Mutations in a minibinder against a DUF3077 domain-containing protein

Target, the DUF3077 domain-containing protein of Herbaspirillum sp. Sphag64: MPSFNTSDQSNTNPTHQDFQWIHGPGREEKFADFIELTRDITAGIDSSLQIIYASELAREMNLDAEADDQSAPAIGKTDAANLMRLSMAAIKLLHHNAQEHIDALNTFWED

Starting design, a 94-residue minibinder: SEDELVEILRSEELLDIARDNPPLARFFANLLQTLSSDSVEDVFEALIKRADESGVSRRSKRKLLRFKDAVQSGSATEDTRDEFVEALRAMRRN

Folding the sequences together gives this model.
């Protein structure tokens, strides 16, 4: 009995995307999860570094400015340190994940 | 370093920054997806405690728990992430 072809999900224009950024057959590629992890980690670190950098610029402006109500927004030094710690932990996670893939590829030959 | 991520993600100070910065809140949510189920449990234990202390609505707490379940089952979506970010905003201090 032929299958119904009443679903056009490939033609549906969804309003939301899953966390999974790779669509279609590419989602089953061996490194698809690593590529998505890389995308998410790099985007998050980029945002963190931009916030830290903007805060450092604002801090420099505030030191030179009088008590101006137009002071640029800055985060505290503890907050900046926590963003740095978060970015370092995230990079270590990505590095570890890449190393696990390398080890798996190399171990393939040892068995 | 999963333990290090858990320590940082449980941080009250980082939570305060993320609540006012949607890109950081999304980064927070994305990192939760990289953790083991036990580590997710540990982070959400701290988040739920904060939610209770902040007096957020039951609806907001359900959004947090919905995202926790989605992460632990591998079914998280942008919708569940966006609900999580919205629930974090509801935990704003005064």

The site spans two helical stretches of the target, E36 to I51 and D79 to L93. It combines small residues (G44, A89, A90), leucines (L83, L86, L93) and charged residues (D40, D79, R85). In the starting binder, helices 1 and 2 meet the second stretch, helix 3 touches both, and helix 6 lies against target F19. All structures and binding outcomes here are computed rather than measured. Residues below belong to the binder unless marked as the target's.

1. The L24K variant is predicted to bind the target far worse than the starting design. L24, in helix 3, rests against target L83, whereas the lysine variant has no reliable pose. A charge is probably costly at this nonpolar contact, and leucine stays.

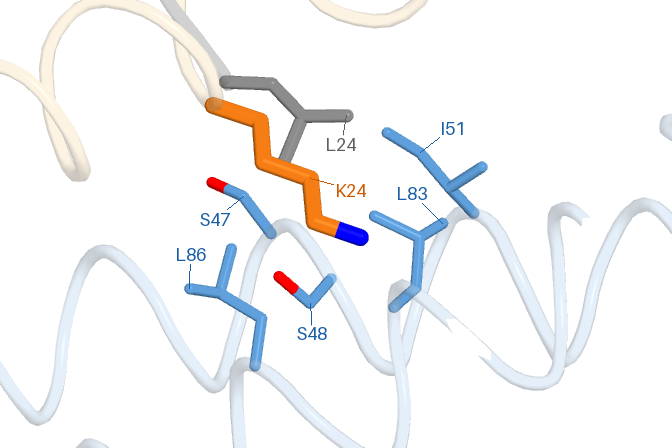
L24K laid onto the earlier pose near target S47, S48 and L83, with the old side chain gray, the new one orange and target residues blue. These views use one predicted model apiece and draw its polar contacts as dashes; some don't hold up in repeat predictions, and the text doesn't count them.

2. The I17T mutant is expected to bind about as avidly as the starting design. In helix 2, threonine keeps isoleucine's contact with target D79 and adds a hydrogen bond to it, but E7 loses its salt bridge to target R85. These changes may offset each other, and the mutation is not kept.

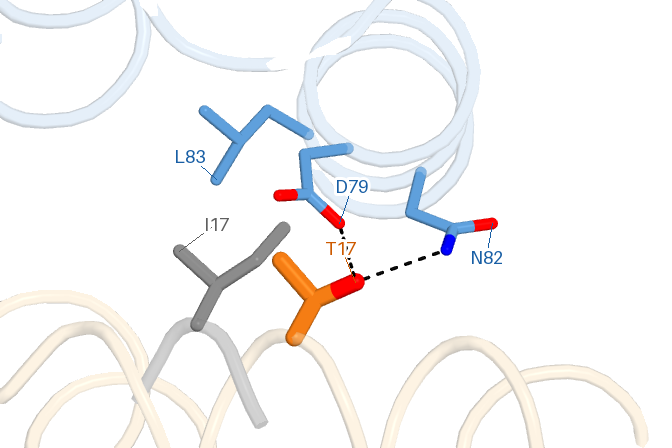
I17T beside target D79, N82 and L83.

3. By prediction, E4A/N21V leaves the binder binding less tightly. E4 in helix 1 only grazes target A89 and K92, as the loop residue N21 does target I51. Such marginal contacts do not explain why the variant cannot be placed with confidence, and the starting design stands.

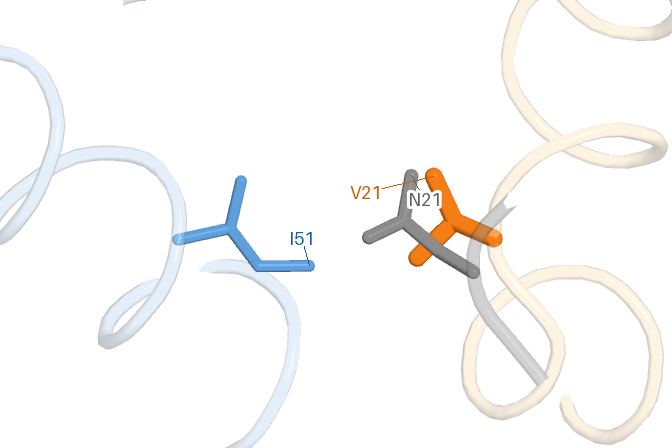
N21V beside target I51.

4. For the D82S variant, the prediction is better binding. Neither side chain at this helix 6 position touches the target consistently, but the pose shifts. I8, L9 and L14 gain contacts with target N82, L86 and D79, respectively, while L5, E7 and R81 lose theirs with target A89, R85 and F19. The benefit appears indirect, and D82S is carried forward.

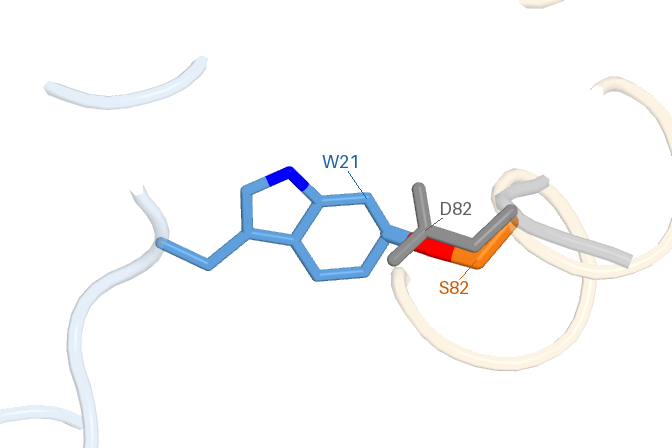
D82S and target W21, with the earlier binder laid onto the variant's pose.

5. The F27M/R93N mutant is expected to bind far more avidly than the best design so far. In helix 3, M27 keeps phenylalanine's contacts with target G44, I45, L86 and A90 and gives up target I41 and S87. Position 93, in helix 6, has no lasting contact before or after. Flexible methionine may fit between the target helices more easily than a rigid ring, although neither mutation is tested alone. Both are carried forward.

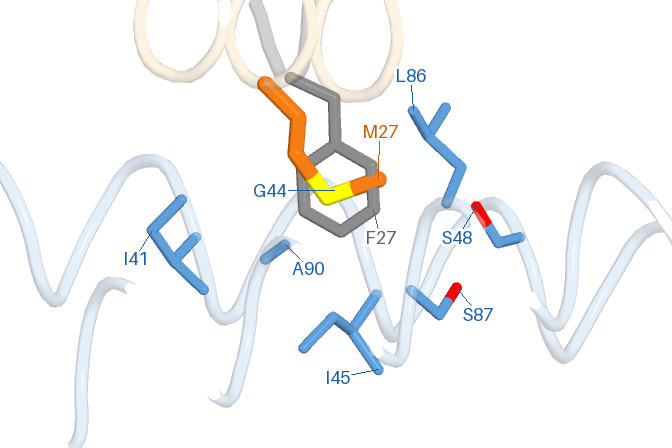
F27M among target G44, I45, L86 and A90, with the earlier binder laid onto the variant's pose.

6. As modelled, M27R leaves the binder binding far less tightly. Methionine's partners, target G44, I45, L86 and A90, offer no side chain to balance a charge, and no dependable pose emerges with arginine. Burying its large charged group is the likely problem, and M27 stays.

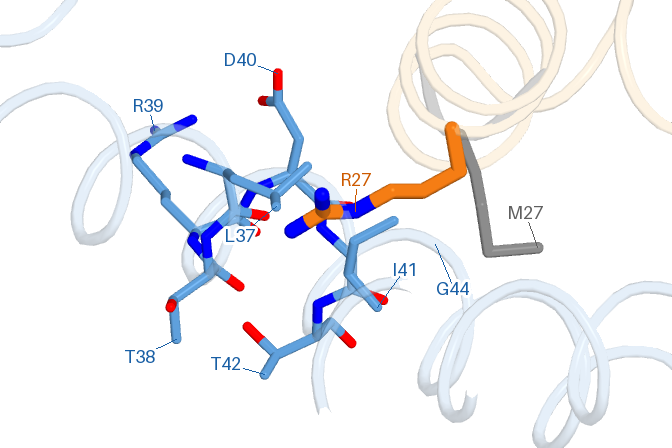
M27R laid onto the earlier pose near target D40, I41 and G44.

7. The D79E variant has about the same predicted binding as the best design so far. Binder D79, in helix 6, lies against target H16 and F19, while the longer glutamate only brushes target F19. These contacts seem to contribute little, and the mutation is not adopted here.

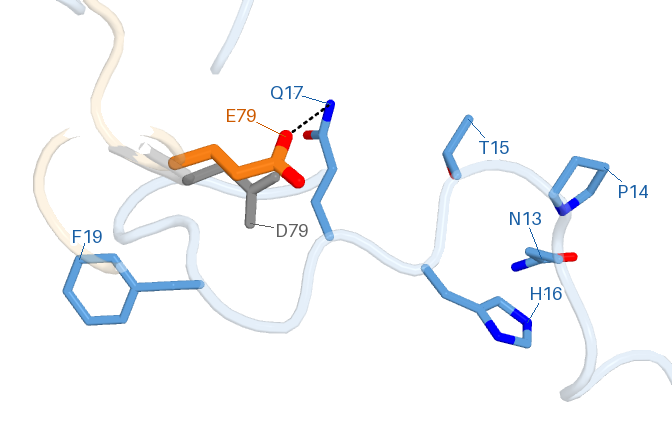
Binder D79E near target H16 and F19.

8. The E4Q/E13Q/L14F mutant is expected to bind much as the best design so far does. Q4 touches target R85 without the former salt bridge, while Q13 removes a negative charge beside target D79. In helix 2, position 14 trades target N82 and L83 for target L86, which F28 no longer touches. Gains and losses may cancel, and the set is not kept.

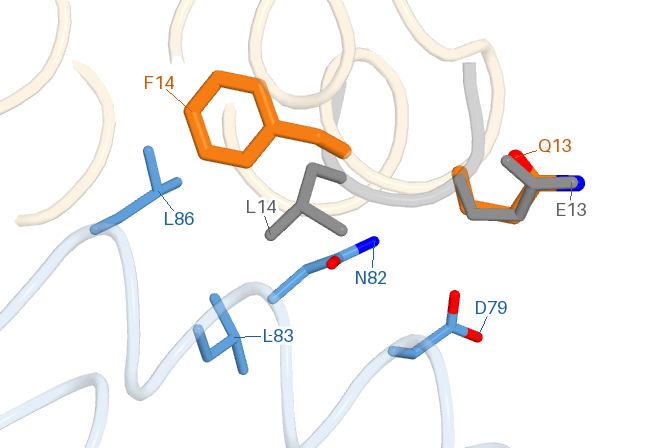
L14F and E13Q beside target D79, N82, L83 and L86.

9. I8Q leaves predicted binding about as tight as before. I8, in helix 1, contacts target R85 and L86, and glutamine contacts target N82 and L86. Tolerance of an amide suggests a partly exposed position. The best design so far is unchanged.

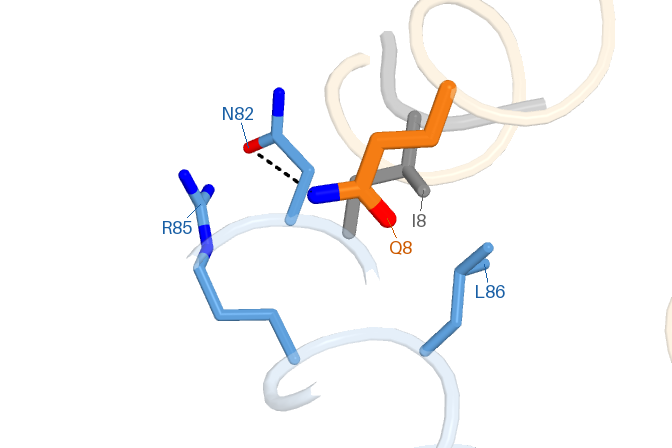
I8Q beside target N82, R85 and L86.

10. For the E78R/E86A variant, computed binding is about the same. In helix 6, R78 replaces an acid near target E36 and D40 and forms a salt bridge to target E36, while position 86 makes no stable contact. However, hydrogen bonds from E78 to target W21 and from N30 to target D40 disappear, perhaps offsetting the better charge match. Neither mutation is kept.

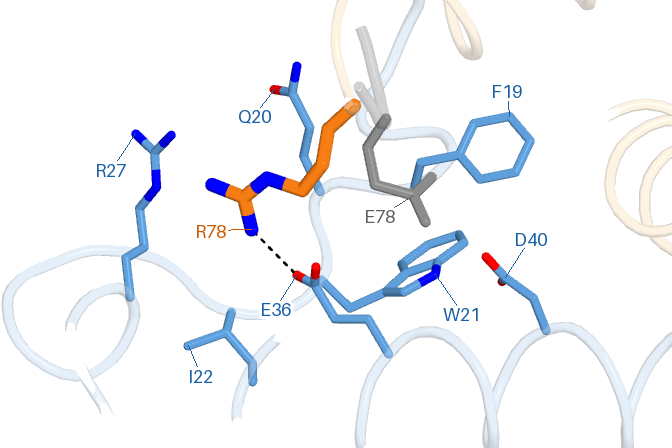
E78R near target F19, W21, R27, E36 and D40.

11. The L31F/R66K/S82V mutant is expected to bind far less avidly than the best design so far. In helix 3, F31 keeps target L86, A89 and A90 as partners and adds target L93. V82 settles against target F19, and position 66 remains without a steady partner. Meanwhile, L24 loses target L83 and M27 loses target I45. The larger ring may displace helix 3, but its effect is not isolated, and all three mutations are dropped.

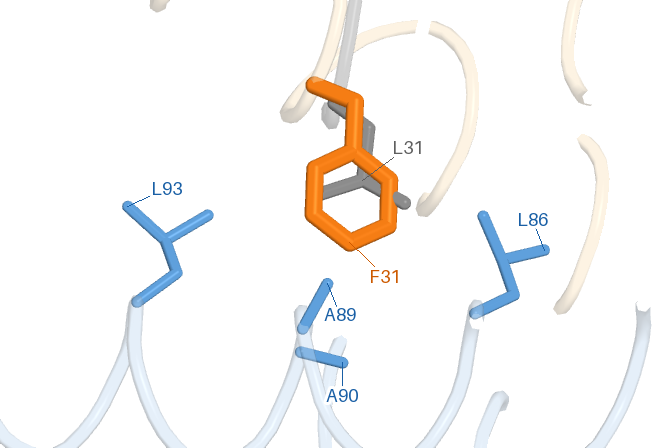
L31F beside target L86, A89, A90 and L93.

12. By prediction, F28M/R81A leaves the binder binding about as tightly. In helix 3, M28 only skims target L86, against which phenylalanine packed, and A81 loses arginine's faint contact with target D40. L14 moves from target N82 and L83 to target L86, possibly compensating. Neither mutation is retained.

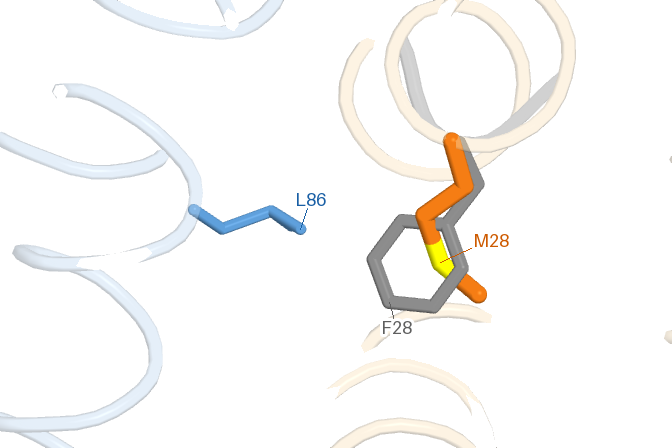
F28M beside target L86.

13. The M27I variant is predicted to bind about the same. Isoleucine keeps target G44, L86 and A90 as partners and exchanges target I45 for I41, with some repacking at L24 and L31. The site seems to accept either medium-sized nonpolar side chain, and M27 stays.

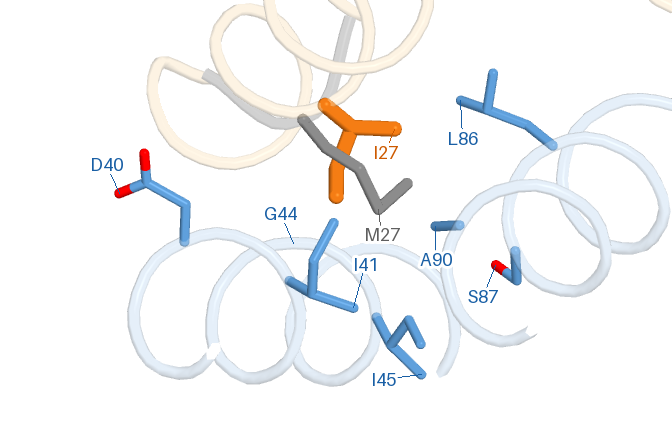
M27I among target I41, G44, I45, L86 and A90.

14. The L24H mutant is expected to bind far less avidly than the best design so far. Histidine forms a hydrogen bond to target S48 in place of packing against target L83, and F28 loses target L86. Both contacts also vanish in trial 8 without penalty, so the likelier cost is partly burying a polar ring where leucine sat. L24 is retained.

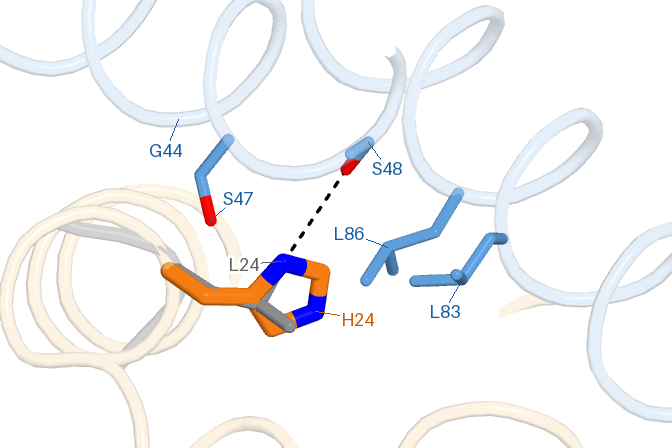
L24H near target S47, S48, L83 and L86.

15. As modelled, I8V/L9I/P23V leaves the binder binding less tightly. V8 exchanges target R85 for N82, positions 8 and 9 still touch target L86, and position 23 in helix 3 still touches target A43. L24 shifts from target L83 to G44 and S47. Similar shifts are tolerated in other variants, so the contacts offer no clear explanation. The set is discarded.

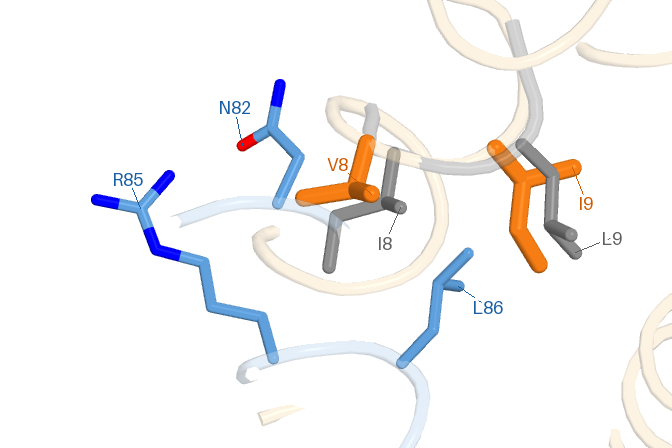
I8V and L9I beside target N82, R85 and L86.

16. For the I8M/L14F/L31K variant, the prediction is far worse binding. Beforehand, I8 contacts target R85 and L86, L14 contacts target N82 and L83, and L31 contacts target L86, A89 and A90. The variant has no trustworthy pose. Lysine on that last nonpolar patch is the main suspect, although the mutations are not separated, and none is kept.

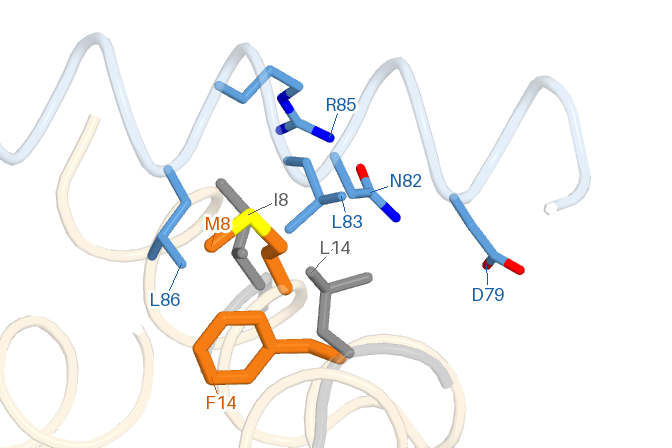
I8M and L14F laid onto the earlier pose near target N82, L83, R85 and L86.

17. The N21L/N30M/D79T mutant is expected to bind far less avidly than the best design so far. In helix 3, M30 touches target L37 and D40 but loses asparagine's hydrogen bond to the latter. L21 scarcely reaches target I51, and T79 leaves target H16 and F19 for a hydrogen bond to target D18. E4 also loses its salt bridge to target R85, and helix 2 repacks. Lost polar pairing may contribute, but no single mutation can be blamed, and all are dropped.

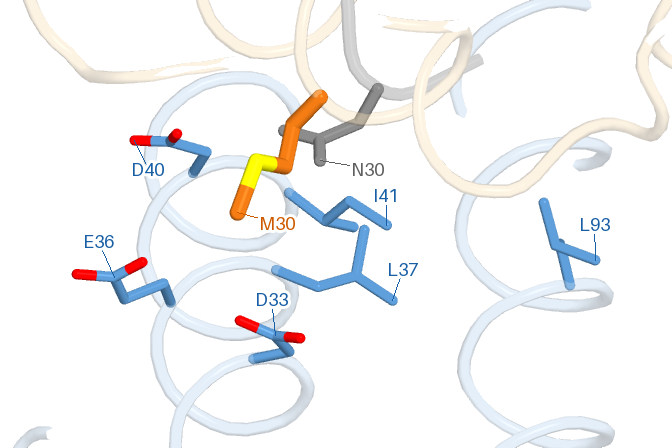
N30M near target L37, D40 and I41.

18. I8L/E13Q/D79E leaves predicted binding tighter. L8 adds target N82 to the existing contacts with target R85 and L86. Q13 stays against target D79 without glutamate's like charge, and binder E79 loses contact with target H16 and F19. Broader packing and reduced repulsion are plausible causes, but the credit cannot be divided: D79E alone changed little, as did an earlier set containing E13Q. All three are carried forward.

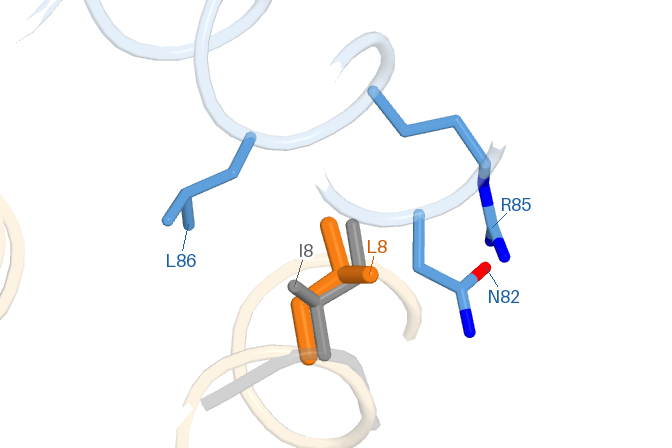
I8L beside target N82, R85 and L86.

19. The L31E variant is predicted to bind far worse. L31 lies against target L86, A89, A90 and L93, and with glutamate the binder has no convincing placement. A carboxylate would presumably shed water here without finding a polar partner, so leucine stays.

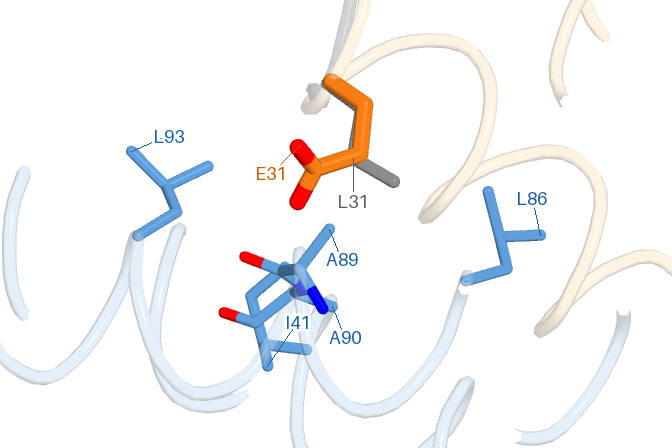
L31E laid onto the earlier pose near target L86, A89, A90 and L93.

The best design overall comes from trial 18. It carries I8L/E13Q/F27M/D79E/D82S/R93N and is predicted to bind far better than the starting design, with a confidently modelled interface.

Final design: SEDELVELLRSEQLLDIARDNPPLARMFANLLQTLSSDSVEDVFEALIKRADESGVSRRSKRKLLRFKDAVQSGSATEETRSEFVEALRAMRNN

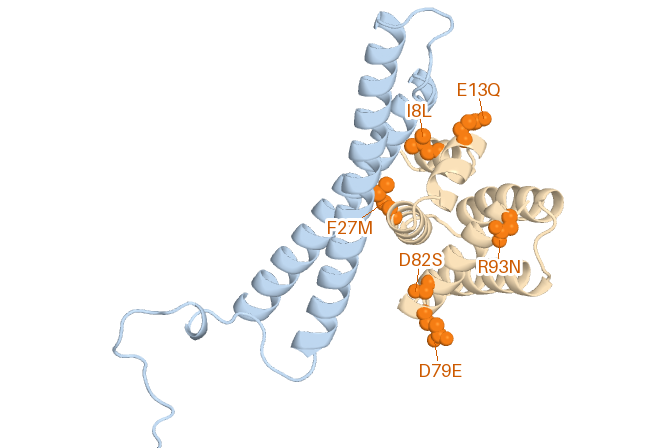
The final complex, with the target pale blue, the binder pale orange and side chains that differ from the start shown as orange spheres.

The predictions favor a binder whose helix 3 presents aliphatic side chains to the target's nonpolar surface. This means leucine at 24 against target L83, methionine or isoleucine at 27 over target G44, L86 and A90, and leucine at 31 against target L86, A89, A90 and L93. Around this core, they favor leucine at 8 and neutral glutamine at 13 beside target D79, though only as tested in combination. The final design also meets target D40 with a hydrogen bond from N30 and a salt bridge from R26, and pairs E7 with target R85 and R81 with target E36. Serine is preferred to aspartate at 82, apparently indirectly, while positions 17, 28, 78, 79 and 81 tolerate at least some change.

Above all, the predictions argue against a charge at 24, 27 or 31 and against histidine at 24. Phenylalanine at 31 and methionine at 30 are also suspect, although each appears only alongside other mutations. An added hydrogen bond or salt bridge does not reliably improve predicted binding, and keeping the nonpolar core well fitted appears to matter more.